Side-chain substitutions in a minibinder against TruD

This site on TruD, a tRNA pseudouridine(13) synthase from Gammaproteobacteria, posed a mixed chemical problem. A binder had to pair with an exposed strand edge, cover hydrophobic side chains on a sheet and a neighbouring helix, and accommodate the charges around them. All structures and binding effects described here were computed, not measured.

Target sequence: KAKPEHFKVVEELGYDFSGSGEQVMIRIRKTGENTSFVANELAKACGVKSKDVSWAGLKDRHAVTEHWLSVHMPQGKFPNLSLFLAQYPSIEVLAMQRHNKKLRPGDLRGNRFEVVLSEVTDVDDVLRRLAVVAQQGVPNY

Starting binder: QRLELEPGLSVEIRRSRDDDDDDDDDDDDDDYDLTVTLRDAYGALSEKRAVRFLIAILESLQSSGSIKPANDHVIDAIREWADDNQ

Backbone model:
Amino acid sequence: KAKPEHFKVVEELGYDFSGSGEQVMIRIRKTGENTSFVANELAKACGVKSKDVSWAGLKDRHAVTEHWLSVHMPQGKFPNLSLFLAQYPSIEVLAMQRHNKKLRPGDLRGNRFEVVLSEVTDVDDVLRRLAVVAQQGVPNY
Amino acid sequence: QRLELEPGLSVEIRRSRDDDDDDDDDDDDDDYDLTVTLRDAYGALSEKRAVRFLIAILESLQSSGSIKPANDHVIDAIREWADDNQ
């Protein structure tokens, strides 16, 4: 019943990669896919163990998500992901770079959340409601 | 249109047309697709708090009737995402 194309989460790490090192940083966009499933399948495609693939934050299957995975590949060149991408059309690779540290949980600066609301007839009312919620502040749970 | 909640934490609303297909019987009204973007540029919110804030916004719109029930699927997706990322 969830329709992930209307909810997008874009991870922002807040730092640049070193350009060298034993980690291959892979930026992916995925639609409706679980992060640990993708990490395990990516590990297979890269010829490494699942423990060698890490991420900063979970981006689960109820959204379109863009985020990084780090793959420990101390030797050689970038992996060839052509077969992996053919097998999983819901996944795109947006970038690959080398870096000297793997990702750890919490290594992100933040996320950008995008939600598409359809068939809105009273935009001014939406704006008024947003202003009210903003005045009440962010919940302290 | 943009609402700055505190430095680096903002909500932006952007209007867009759904498509330019003119076969639709209701294309005479001023319906819009709105993209609501919550941006936390300085990491002022944890991911959990940011999602709760987004849900609070959407639930307010839902309860007031400001958005049509056709949007319930996206609110459900956000709630499921929040539950999965606990």

The 86-residue binder laid its third strand along target Phe113 to Val120, its first helix against target Val126 to Val133, and its second helix over target Phe7 and Val9. Each trial was compared with the parent sequence, meaning the best design up to that point.

The first trial, Leu5→Ile, ranked better and became the parent sequence. Both side chains, in the binder's first strand, rested against target Ala134. Isoleucine's branched shape may have suited a strand better, but the contact itself offered no explanation.

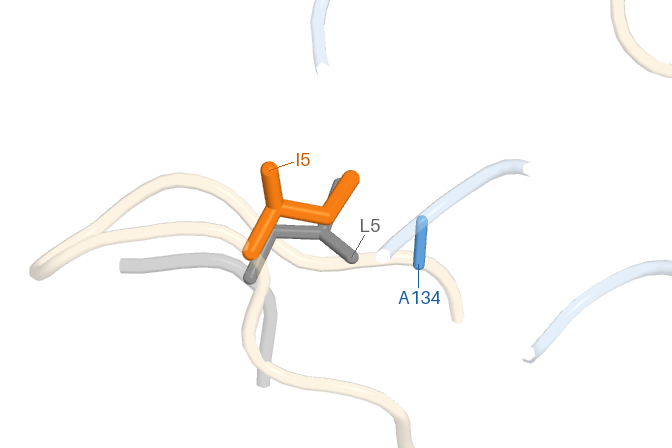
Leu5→Ile beside target Ala134, with the old side chain gray, the new one orange and target residues blue, as in all close-ups. Only one of the repeated predictions is pictured each time, with dashes for its possible hydrogen bonds; the text goes by what most predictions agree on, which may be fewer bonds.

Ser64→Thr was predicted to be tolerated, without displacing the parent sequence. In the binder's first helix, serine had hydrogen-bonded to target Arg129, whereas threonine only leaned against it. That bond apparently contributed little.

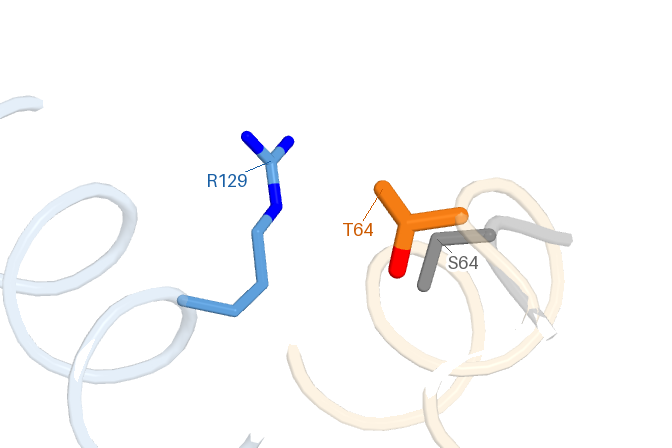
Ser64→Thr beside target Arg129.

With Asp31→Arg + Leu61→Ala + Ala77→Leu + Trp81→Lys, predicted affinity decreased. Binder Arg31 formed a salt bridge with target Glu119, but Ala61 was too short to cover target Val126 and Arg129 as leucine had. In the binder's second helix, Leu77 only grazed the target, and Lys81 lost tryptophan's contacts with target Val9 and Phe113. Lost hydrophobic packing was a plausible cause, though no one substitution could be blamed.

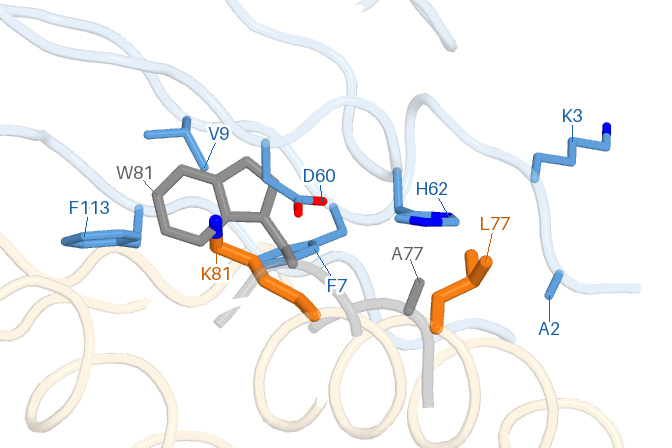
Trp81→Lys and Ala77→Leu with target residues including Phe7, Val9, His62 and Phe113.

Tyr32→Phe + Ala41→Leu + Val74→Phe + Ala77→Val ranked far worse. In the binder's third strand, Phe32 lost the backbone pairing with target Val120, while Leu41 retained a backbone bond to target Arg109. In its second helix, Phe74 reached target Ala2 but left Val115, and Val77 met target His62. Poorer strand pairing or a misfit of the larger side chains may have been responsible.

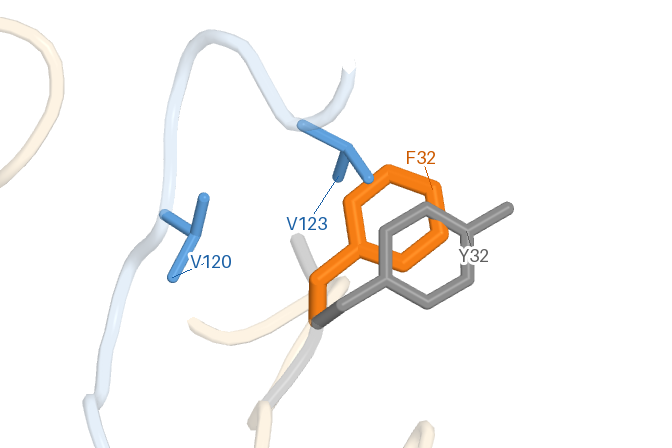
Tyr32→Phe with target Val120 and Val123.

Gln1→Leu was predicted to be damaging. The binder's first residue lay against target Leu127 in either form, so the contacts did not explain why a seemingly good hydrophobic match fared worse.

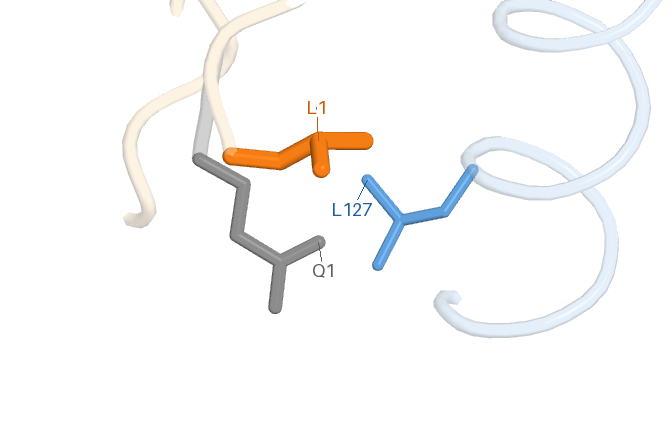
Gln1→Leu beside target Leu127.

For Asp31→Arg alone, predicted affinity increased, and this became the parent sequence. The aspartate, in the loop before the binder's third strand, had sat close to the like-charged target Glu119. Arginine replaced that probable repulsion with a salt bridge. The earlier loss in a group containing this substitution therefore probably came from its companions.

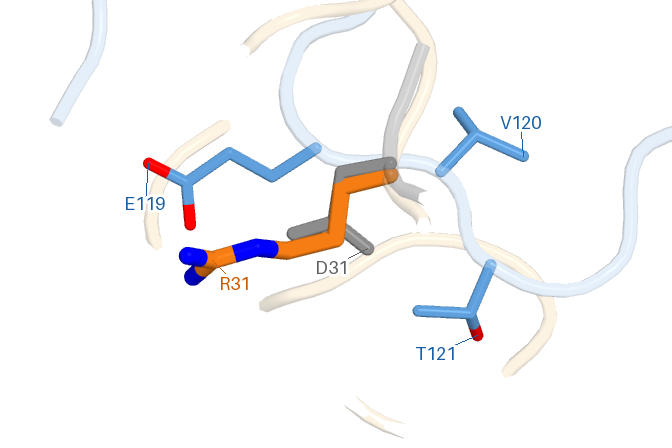
Asp31→Arg with target Glu119, Val120 and Thr121.

Arg15→Gln ranked worse. The arginine, in the binder's second strand, had made no steady target contact, while glutamine reached target Val123. Binder residues 3, 5 and 11 also changed partners along the target helix, so the new contact may have come at the price of a poorer overall fit.

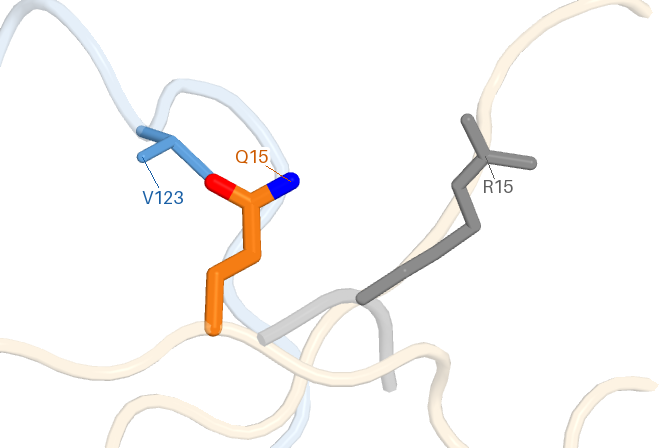
Arg15→Gln near target Val123, with the old binder laid onto the new pose.

Gly65→Pro left predicted affinity about the same and was not kept. In the loop after the binder's first helix, glycine had no steady target partner, and proline only brushed target Asp125 and Arg129. Any stiffening of the loop brought no evident benefit.

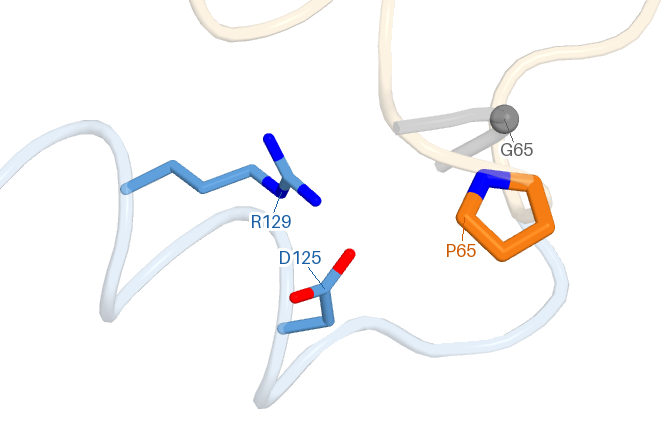
Gly65→Pro near target Asp125 and Arg129.

Asp30→Tyr + Arg31→His + Ile57→Trp + Leu58→Phe was predicted to be highly damaging. Binder Tyr30 found no steady partner, and His31 lost the salt bridge to target Glu119. In the binder's first helix, Trp57 spread across the target helix and bonded to the backbone of Val126, while Phe58 kept leucine's contacts with target Val115 and Leu117. The lost charge pair or crowding by the rings could have outweighed the added contact.

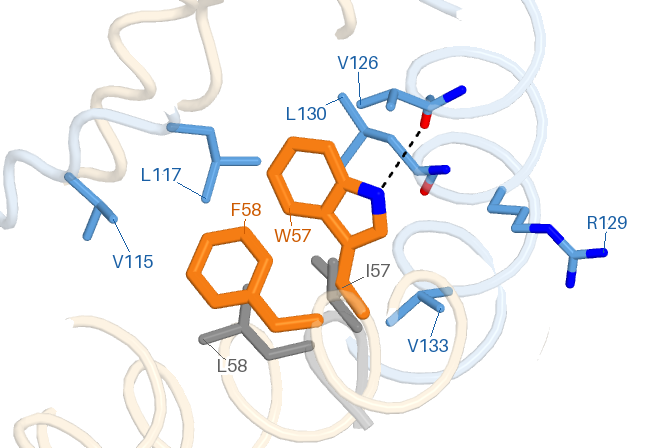
Ile57→Trp and Leu58→Phe with target Val115, Leu117, Val126, Arg129, Leu130 and Val133.

Predicted affinity decreased sharply with Arg31→Gln + Leu58→Ile + Ile67→Met + Asp84→Lys. Binder Gln31 could not form the salt bridge, and Ile58 lost hold of target Val115 and Leu117. Binder Met67 stayed on target Leu117, while Lys84 removed a like-charge pairing with target Asp60 but scarcely reached it. The losses at binder positions 31 and 58 were the likeliest causes, though neither was tested alone.

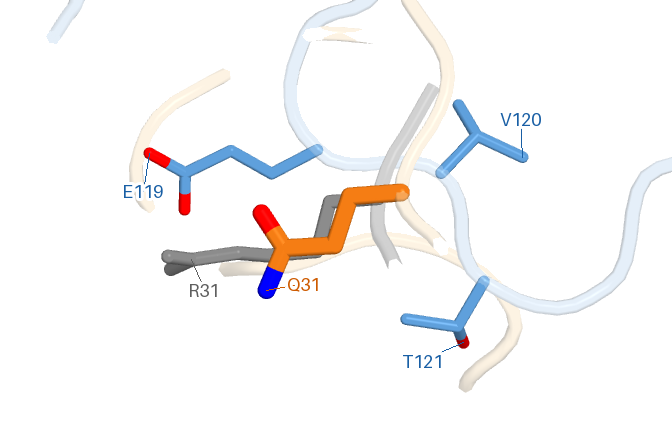
Arg31→Gln with target Glu119, Val120 and Thr121.

Ile13→Leu + Leu38→Arg + Ala41→Ile + Trp81→Phe ranked far worse, and the binder shifted on the target. Binder Arg38 paired with the backbone of target Asn111 instead of Phe113, and Leu13 moved from target Val123 to Val126 and Leu127. Binder Ile41 remained peripheral, and Phe81 still covered target Phe7 and Val9. Placing a charge in the pairing strand may have disturbed its alignment, but the effects could not be separated.

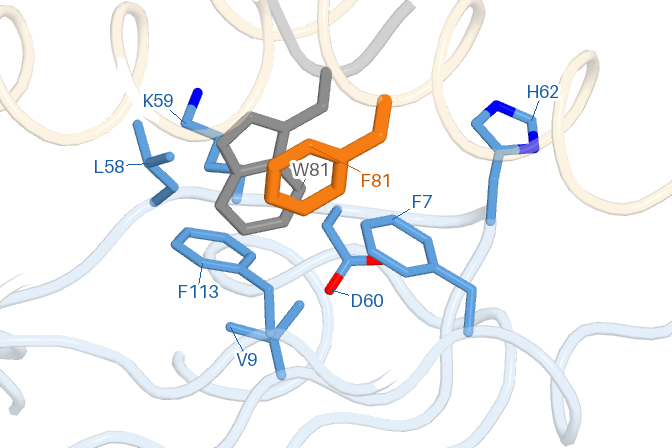
Trp81→Phe with target residues including Phe7, Val9, Asp60 and Phe113.

Asp40→Val + Phe53→Met + Ile57→Lys + Ser64→Gln was predicted to be advantageous and became the parent sequence. Binder Val40 kept the backbone pairing with target Asn111 and added hydrophobic contact with Phe113. Binder Lys57 lay along target Leu130 and Val133, as isoleucine had, and also hydrogen-bonded to their backbones. Binder Met53 traded phenylalanine's hydrophobic partners for target Gln135, and Gln64 touched target Arg129 without serine's hydrogen bond. The gain belonged to the group as a whole.

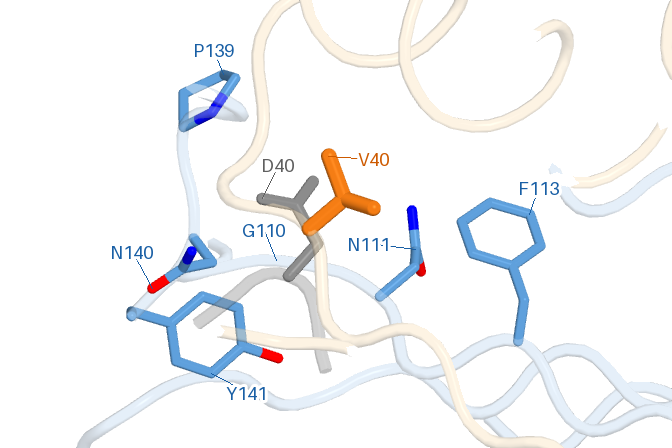
Asp40→Val with target residues including Asn111, Phe113 and Pro139.

Ala41→Asp ranked about level with the parent sequence, which stayed. At the end of the binder's third strand, aspartate gained a salt bridge to target Arg109 but gave up alanine's backbone pairing and packing with target Pro139. The two changes may have cancelled.

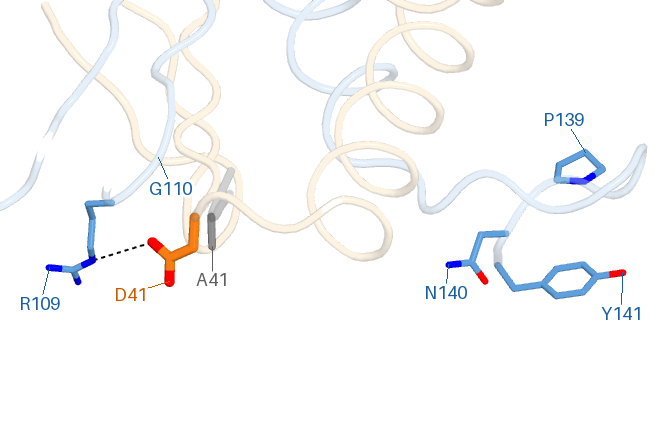
Ala41→Asp with target residues including Arg109 and Pro139.

With Lys57→Leu, predicted affinity decreased steeply. Leucine touched target Arg129 and Leu130 but lost Val133 and both backbone partners of the lysine's hydrogen bonds. Lysine probably suited this spot because its carbon chain covered hydrophobic surface while its amine reached carbonyls near the end of the target helix. This trial showed its predicted value over leucine in this background, though not over the original isoleucine.

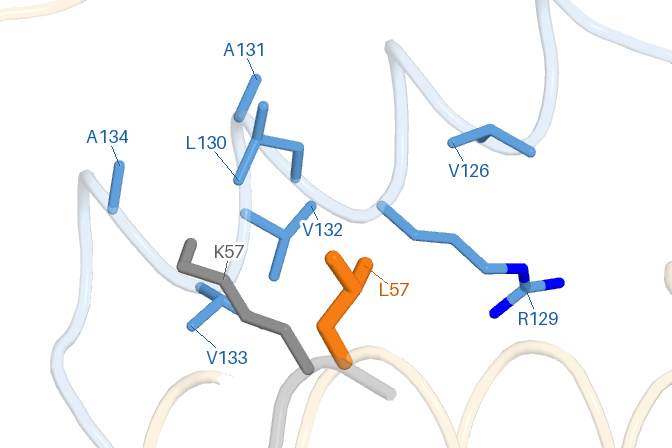
Lys57→Leu with the target stretch from Val126 to Ala134.

Val51→Leu was predicted to be tolerated and was not carried forward. Either side chain reached from the binder's first helix to target Phe113, suggesting room for a slightly larger aliphatic group but no reward for it.

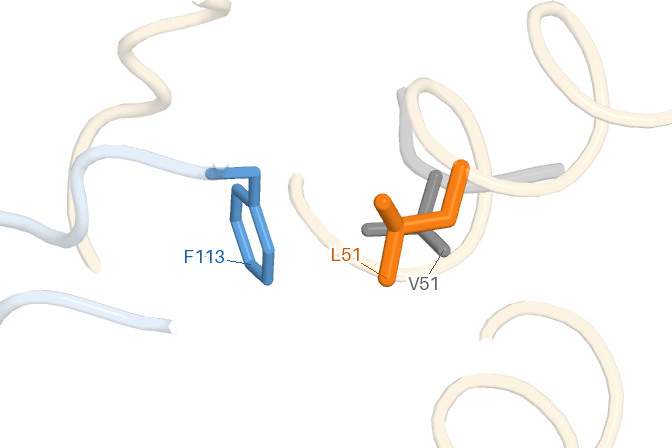
Val51→Leu beside target Phe113.

Glu59→Asp made no appreciable difference to the ranking, so the parent sequence remained. Neither acid, in the binder's first helix, steadily touched the target. Binder contacts with target Pro139, Asn140 and Tyr141 disappeared, which suggested that they were dispensable.

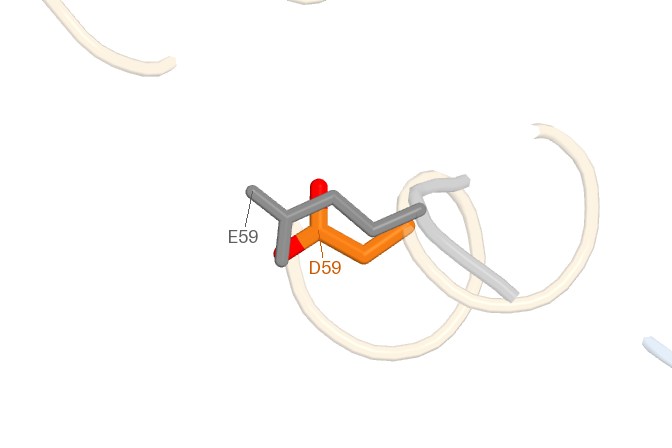
Glu59→Asp, with no target residue close enough to be drawn.

The best design overall carried Leu5→Ile + Asp31→Arg + Asp40→Val + Phe53→Met + Ile57→Lys + Ser64→Gln. It ranked far better than the starting binder, and its interface was predicted with confidence.

Final binder: QRLEIEPGLSVEIRRSRDDDDDDDDDDDDDRYDLTVTLRVAYGALSEKRAVRMLIAKLESLQSQGSIKPANDHVIDAIREWADDNQ

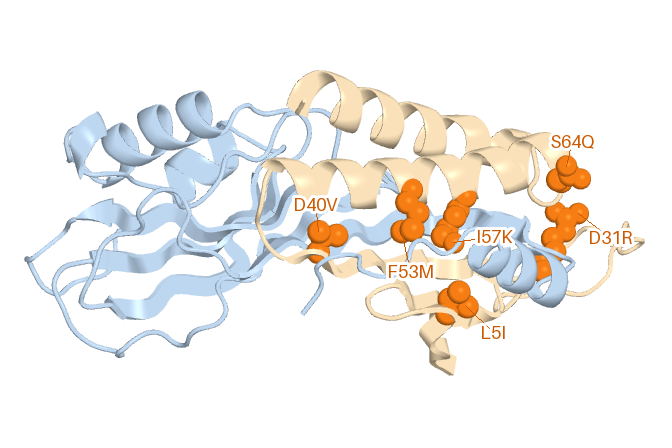
The whole final complex, with the target pale blue, the binder pale orange and side chains that differ from the start as orange spheres.

The predictions favored a binder whose residues 32 to 40 paired backbone to backbone with the target strand, surrounded by hydrophobic packing. Binder Leu34 and Leu61 covered target Val126, Leu58 covered target Val115 and Leu117, Val40 and Val51 met target Phe113, and Trp81 lay over target Phe7 and Val9. Support for these side chains came mostly from contacts and grouped substitutions. Single substitutions gave clearer preferences in the binder: isoleucine over leucine at 5, arginine over aspartate at 31, facing target Glu119, and lysine over leucine at 57, beside the backbone of target Leu130 and Val133.

The predictions argued against an acid facing target Glu119, a purely aliphatic replacement for binder Lys57, and the Gln1→Leu and Arg15→Gln substitutions. More tentatively, they disfavored stripping hydrophobic packing, adding bulky rings to the binder's helices, or placing a charge at binder position 38. Binder positions 41, 51, 59, 64 and 65 each accepted the single substitution tried there without predicted gain.